User: The target is a DUF6875 domain-containing protein from Streptosporangiaceae: MIRHPDRDDLVLFEMGDLGLTPPPEAAGHLPVLRTVREWMGDYLCRPLPELGRRGAVCPYTSTSMDKGRTFLAVRPGHPADPEEVVHSVRPYREWFMRLAPAGEALSIYTTLMILFPDARREDLPAIDAAQAALKASYVSEGLMIGEFHPGPPDKPGLWNPDLRPLSSPVAMLVIRRMVATDFPFLRDDDDHVRSYLSWFGDEVPSHLRESVRAAAESLS

The starting minibinder is: MTEEEKKFKPALIYLSIMIYFGIGDVEELGKYFEEKTLKELLKFLKKNKKKYPNQLDIVKHYFK

Modelled complex:
Amino acid sequence: MIRHPDRDDLVLFEMGDLGLTPPPEAAGHLPVLRTVREWMGDYLCRPLPELGRRGAVCPYTSTSMDKGRTFLAVRPGHPADPEEVVHSVRPYREWFMRLAPAGEALSIYTTLMILFPDARREDLPAIDAAQAALKASYVSEGLMIGEFHPGPPDKPGLWNPDLRPLSSPVAMLVIRRMVATDFPFLRDDDDHVRSYLSWFGDEVPSHLRESVRAAAESLS
Amino acid sequence: MTEEEKKFKPALIYLSIMIYFGIGDVEELGKYFEEKTLKELLKFLKKNKKKYPNQLDIVKHYFK
């Protein structure tokens, strides 16, 4: 468990805190924290052999958990107002950047998951709206922020009725560092493309190289 | 879904996993899908590139 240096009310739980002797601050949240840990193991770390995928669904999650780079925050209450959600999330960006400095080897495995366990079905659009409002400021710093929840997806371009990659048992916003395979999430906004190019230049997966170069040329 | 989209549903699901989770094993597509199916999918993706630009990137690269 880590306490915020300036906010006594803000803590981050770690995987080791969810065991047999949890810290007192985790005690009231253990069911939701353990549910998220099980979801990470059961969904993100497992192969999908029914779809031909032999490796883990998410290539980073297993290493994040094993190396103690997964951090969980719990935000109680109903996240019904996008502006209040944005405000409540604001302290975590700078905290994440201290936990995952640019250029350090473990930083691409560092994950900060902000949980909203009291989110109702009608609150989920506010989580999506908060993510959309936060994205630009995160991408400009070489970060990504993503939404996960049990409701319908707000991203139809990646939509599939039989696969919901943004589905989780608990509504959340997840902070991580941007990686070279993130171009599909960035390609439709010129400022996002500029940030991507500043971090990766030509060092992109070979299947993205043509599209990344085309996007760079259209900026001029 | 259109009938054409239903025809390619397993491949479109697999490509969505590759895109969303950043999996880069493009050369392995031929292990799971017949080349004839992938050629037909490529024509479909080119016709629908506004909806499926990231899937198009992957399948185009497979045939390079």

Where do they meet?

Model: The binder's first helix lies against a largely nonpolar target surface including Leu44, Leu51, Val57, Pro165 and Phe185. Its fourth helix faces the target's Arg187, His207 and Glu210. All structures and outcomes here come from computational prediction, not measurement.

User: Each trial mutates the best design so far. How does Phe21→Leu + Lys60→Ile alter the interaction?

Model: It is predicted to be greatly diminished. In the starting binder, Phe21 rests against target Leu44, Val57, Cys58 and Pro165, and Lys60 forms a salt bridge with target Glu210. Leucine is smaller and isoleucine uncharged, so both contacts may suffer. The variant has no reliable placement to inspect.

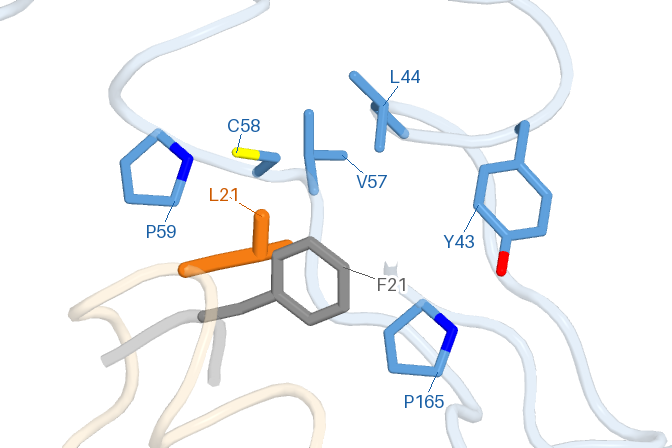
Phe21→Leu near target Leu44, Val57 and Pro165, with the old side chain gray, the new one orange and target residues blue. Only one of the repeated predictions is pictured each time, with dashes for its possible hydrogen bonds; the discussion ignores those that don't recur across predictions.

User: Would Ser16→Ala + Gly22→Pro + Ile23→Glu + His61→Tyr leave binding unaffected?

Model: No, predicted binding drops sharply. Binder Ile23 leans on target Arg53, and His61 hydrogen-bonds to target Ser206, while the other two only graze the surface. Proline could distort the loop after the first helix, but with the docking uncertain, that is conjecture.

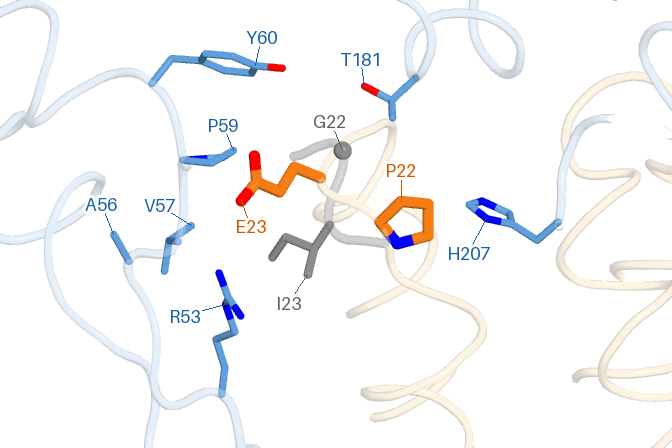
Ile23→Glu and Gly22→Pro near target Arg53 and Thr181, with the variant laid onto the earlier design's pose.

User: Any binding benefit from Tyr20→Phe + Pro53→Met + Asn54→Ser + Asp57→Thr?

Model: None, the prediction is far worse, with no dependable pose. Binder Tyr20, against target Pro165, Leu166 and Phe185, loses only its hydroxyl. The binder's Asn54 and Asp57 both engage target Arg187, and their replacements may not hold it.

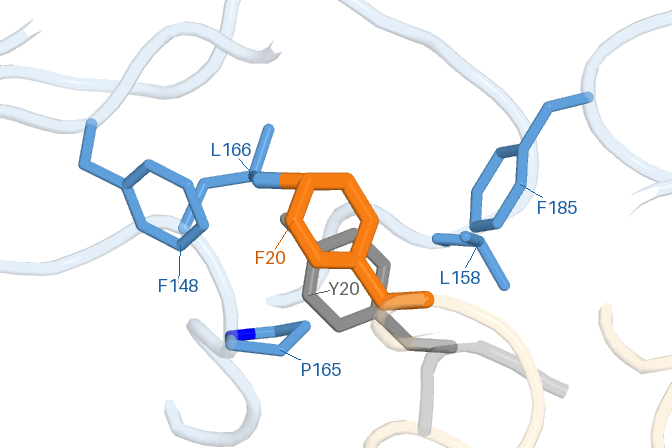
Tyr20→Phe near target Pro165, Leu166 and Phe185.

User: Does Lys31→Val + Asp57→Thr reduce the binder's hold?

Model: Yes, the modelled hold is reduced, and the placement is uncertain. Binder Lys31 only brushes target Arg54, whereas Asp57 pairs with target Arg187 and hydrogen-bonds to target Ser211. Losing that negative charge is the likelier cause, though it isn't tested alone.

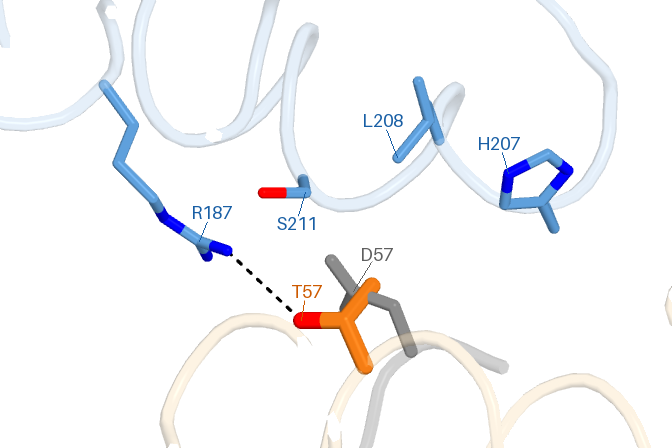
Asp57→Thr near target Arg187 and Ser211.

User: Does Ile19→Val + Tyr20→Glu + Phe21→His + Lys64→Glu bind more tightly or more loosely?

Model: Much more loosely, by prediction, with no settled pose. Two binder rings on nonpolar surface give way to more polar groups, and Ile19, against target Pro184, shrinks. The Lys64 salt bridge partner, target Glu210, could now meet a like charge.

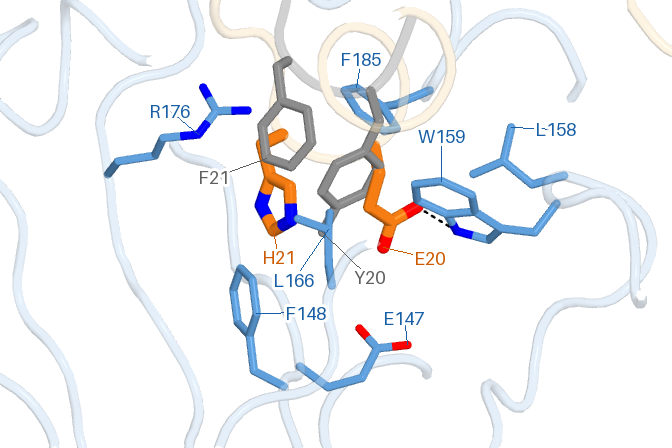
Tyr20→Glu and Phe21→His near target Leu158, Leu166 and Phe185.

User: Should I worry about Ile17→Leu + Asp57→Asn?

Model: Yes, binding is predicted to worsen greatly. Both look conservative, but leucine reshapes a side chain touching target Leu48 and Leu163, and asparagine cannot form a salt bridge with target Arg187. No clear binding mode emerges to tell these apart.

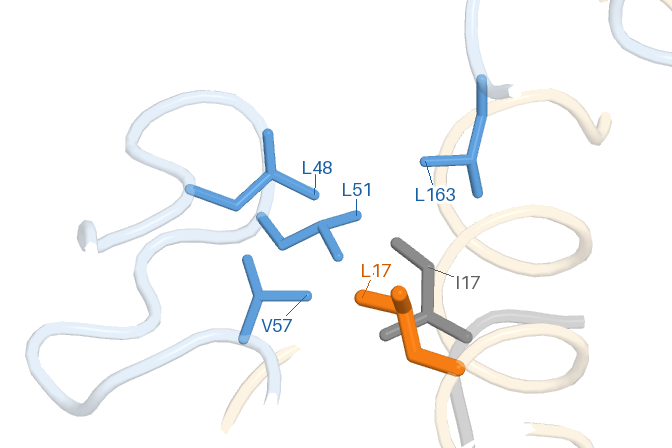
Ile17→Leu near target Leu48, Leu51 and Leu163.

User: How does Ile23→Gln + Pro53→Asp + Asn54→Tyr + Asp57→Gln alter the interaction?

Model: The computed interaction is much diminished, and its geometry unclear. Binder position 54, beside target Pro184 and Arg187, gains a bulky ring, and position 57 again loses its charge. The new Asp53 evidently cannot rescue this combination.

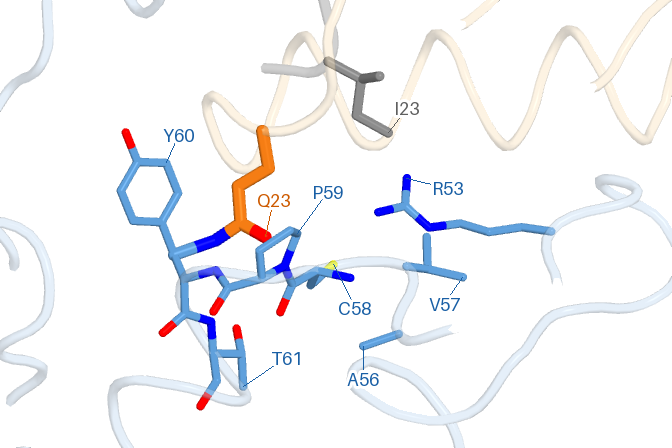
Ile23→Gln near target Arg53, Val57 and Pro59.

User: Would Ile17→Leu + Tyr20→Leu + Phe21→Trp + Asn54→Leu leave binding unaffected?

Model: No, expected binding falls steeply, without a convincing pose. The first helix stays hydrophobic but changes shape, so greasiness alone seems insufficient. Binder Leu54 also lacks the amide that hydrogen-bonds to target Arg187.

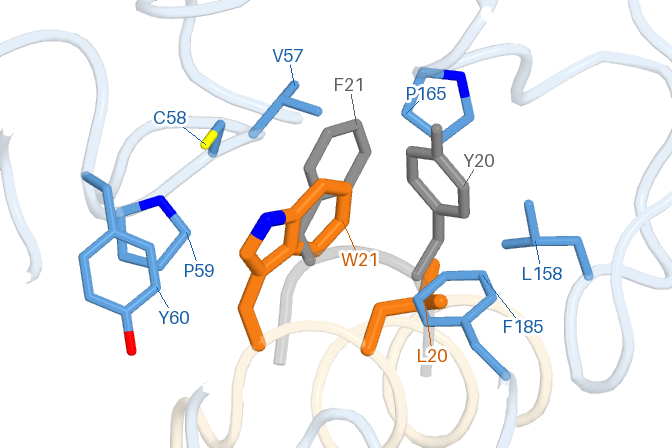
Phe21→Trp and Tyr20→Leu near target Val57, Pro165 and Phe185.

User: Any benefit from Phe21→Tyr + Pro53→Ala + Asn54→Val?

Model: None, it is a large predicted liability. Tyrosine could bring a hydroxyl into the nonpolar patch around target Leu44 and Val57, and valine gives up the side-chain hydrogen bond to target Arg187. The structure is too uncertain to confirm either explanation.

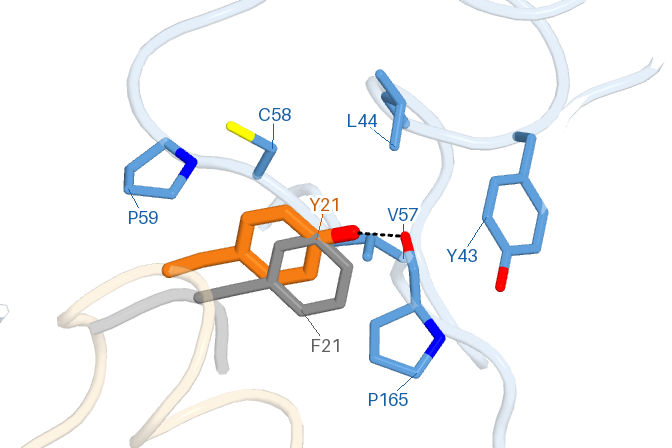
Phe21→Tyr near target Leu44, Val57 and Cys58.

User: Does Tyr14→Asp + Ile19→Met + Ile23→His + Lys60→Val reduce the hold?

Model: Yes, severely in the prediction, which finds no firm placement. Binder Tyr14 covers target Leu51, a job that a short, charged aspartate suits poorly. Valine removes the pairing with target Glu210, and both isoleucine contacts may shift too.

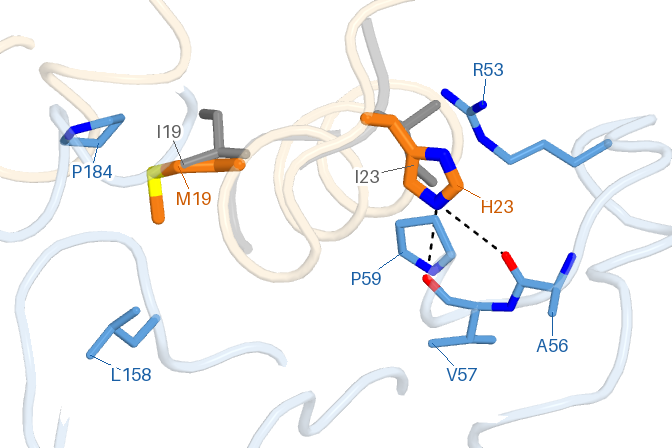
Ile23→His and Ile19→Met near target Arg53 and Pro184.

User: Is Lys9→Arg + Leu12→Glu + Tyr20→Gly + Asp57→Glu tighter or looser?

Model: Far looser, as modelled, with the docking unresolved. The charges facing target Asp162 and Arg187 survive but on longer side chains. Glycine removes the ring at binder position 20 and may destabilize the helix, while Glu12 adds a charge near target Asn160.

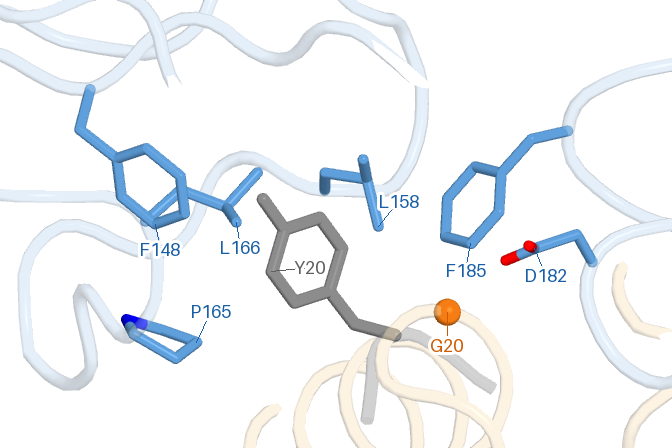
Tyr20→Gly near target Pro165, Leu166 and Phe185.

User: Is Ile17→Ala + Tyr20→Arg cause for concern?

Model: Yes, predicted binding worsens, and the pose is doubtful. Alanine offers less surface to target Leu48 and Leu163. Arginine puts a long, charged chain where the binder faces target Pro165 and Phe185, plausibly a poor match.

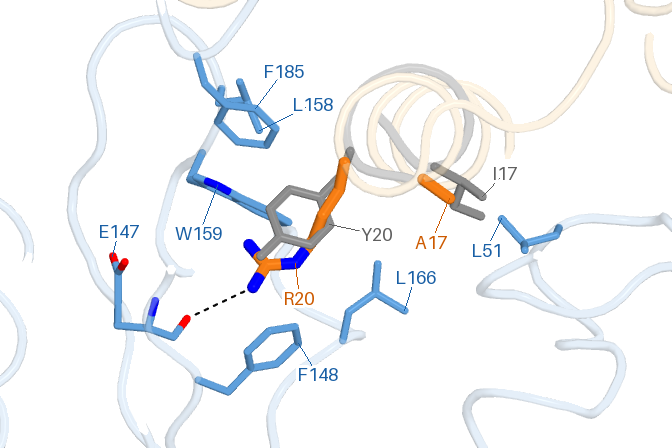
Tyr20→Arg and Ile17→Ala near target Leu51, Leu158 and Phe185.

User: How does Ile17→Ser + His61→Tyr alter the interaction?

Model: The predicted interaction is enhanced, making this the best design so far. Binder Ser17 leaves target Leu48 and Leu163, touches target Leu51 and hydrogen-bonds to target Arg53. Binder Tyr14 shifts from target Leu51 to Gly52 and Arg53. Tyr61 keeps histidine's contacts with target Ser206 and His207, minus the hydrogen bond. Serine's new polar contact may explain the gain, but neither mutation is isolated.

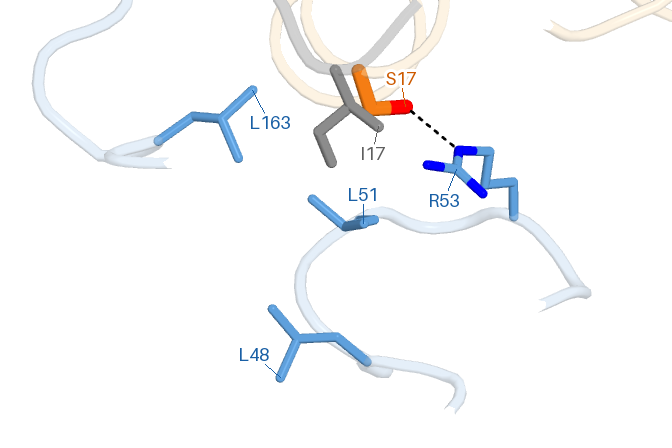
Ile17→Ser near target Leu48, Leu51, Arg53 and Leu163.

User: Would Leu12→Lys + Pro53→Phe + Asn54→Gln leave that design's binding unaffected?

Model: No, predicted binding drops. Binder Phe53 and Gln54 add contacts and hydrogen bonds along the target's Pro156 to Leu158 loop, Gln54 retains target Arg187, and Lys12 gains a backbone hydrogen bond to target Asn160. Meanwhile binder Tyr14 loses target Gly52, and Ser17 loses target Leu51. The contacts don't clearly explain the decline.

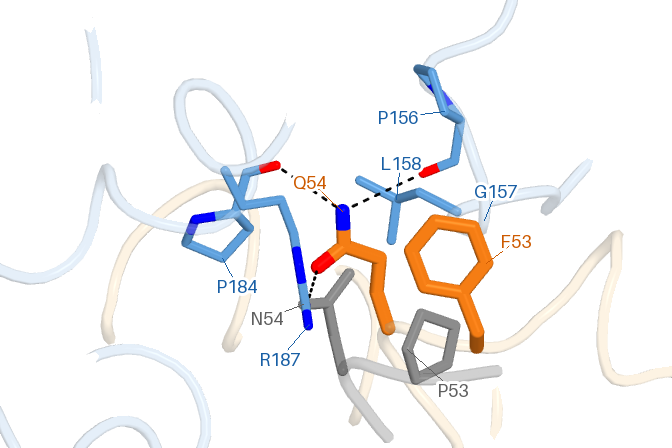
Asn54→Gln and Pro53→Phe near target Pro156, Gly157 and Arg187.

User: Any benefit from Tyr14→Gln + Phe21→Asn + Tyr61→Asp?

Model: None, the prediction is much worse and yields no trustworthy pose. Three binder rings, lying against target Arg53, Val57 and His207 respectively, become smaller polar groups. That probably strips packing from both helices at once.

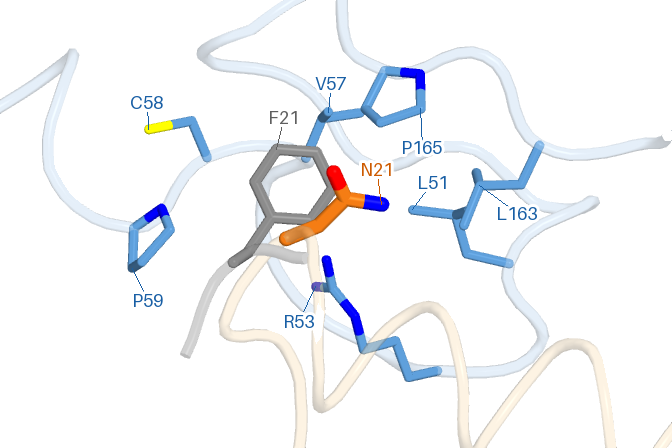
Phe21→Asn near target Val57, Cys58 and Pro165, with the variant laid onto the earlier design's pose.

User: Does Tyr20→Ala + Val26→Ile + Tyr32→Asp + Glu35→Lys reduce the hold?

Model: No, the modelled hold becomes firmer, and all four carry forward. Binder Asp32 replaces a glancing contact with a salt bridge to target Arg54, which binder Glu28 now pairs with too. Ala20 keeps target Pro165 but gives up Leu158 and Phe185, so the ring is dispensable here. Ile26 still touches target His207, and Lys35 makes no lasting contact. The new charge pairs are a plausible source of the gain.

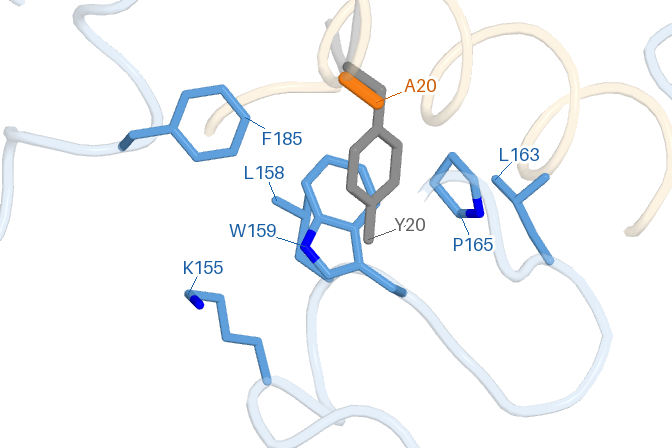
Tyr20→Ala near target Leu158, Pro165 and Phe185.

User: Is Ile23→Gly + Glu28→Asp + Thr37→Glu tighter or looser?

Model: Tighter, by prediction, so it becomes the best design so far. Binder Gly23 now only skims target Arg53 and Pro59, Asp28 loses the salt bridge to target Arg54, and Glu37 has no steady partner. However, binder Ser17 gains a backbone hydrogen bond to target Arg53, and binder Pro53 settles against target Arg187. Glycine may let the loop sit better, though the contacts explain this only partly.

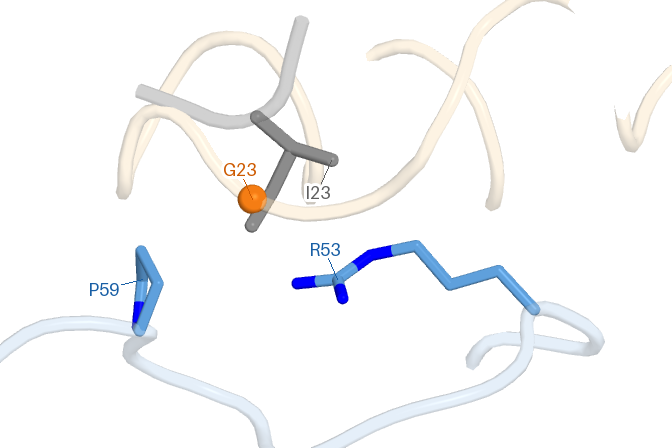
Ile23→Gly near target Arg53 and Pro59.

User: Should I worry about Glu5→Ile + Ser17→Ala + Ala20→Val?

Model: Yes, binding is predicted to worsen. Binder Ala17 keeps target Leu51 but loses the hydrogen bonds to target Arg53, a likely cost. Val20 touches target Leu158 and Pro165, just as alanine does by now. Ile5 gains contact with target Trp159, but binder Met1 loses it, and Ser16 loses its hydrogen bond to that residue's backbone.

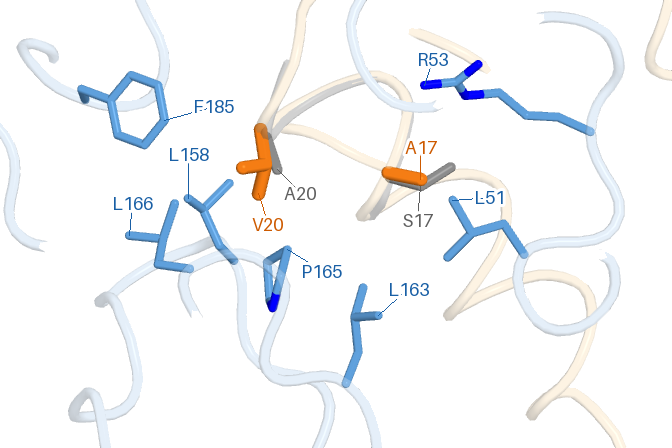
Ala20→Val and Ser17→Ala near target Leu51, Arg53, Leu158 and Pro165.

User: Which design is best overall?

Model: The one carrying Ile17→Ser + Tyr20→Ala + Ile23→Gly + Val26→Ile + Glu28→Asp + Tyr32→Asp + Glu35→Lys + Thr37→Glu + His61→Tyr. It has a confidently modelled interface and is predicted to bind far better than the start.

Its sequence is: MTEEEKKFKPALIYLSSMIAFGGGDIEDLGKDFEKKELKELLKFLKKNKKKYPNQLDIVKYYFK

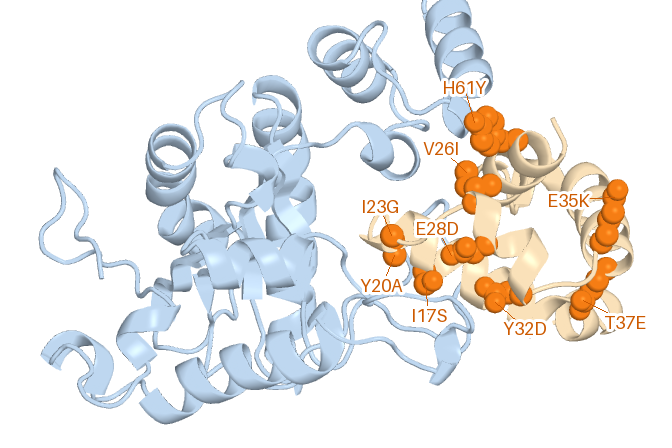
The whole final complex, with the target pale blue, the binder pale orange and side chains that differ from the start as orange spheres.

User: So what does this target want from a binder?

Model: The predictions favor a nonpolar center bordered by polar partners for the target's arginines, though the mutations come in groups, so individual roles are inferred.

On the binder's first helix, they favor Phe21 against target Leu44, Val57, Cys58 and Pro165, a small alanine at 20, and a serine at 17 that hydrogen-bonds to target Arg53, with Tyr14 alongside. Binder Leu12, Ile13 and Ser16 gather around target Trp159, and Lys9 pairs with target Asp162. Beyond that helix, they favor glycine at binder position 23 and an aspartate at 32 for target Arg54.

On the fourth helix, they favor Asn54 and Asp57 for target Arg187, Lys60 for target Glu210, and a ring at 61 against target Ser206 and His207.

They argue against replacing binder Phe21, Asn54 or Asp57, since every variant that does so fares worse, even with similar side chains. Charge at binder position 20 and loss of the charge at 60 also look unfavorable, and extra contacts alone don't ensure better predicted binding.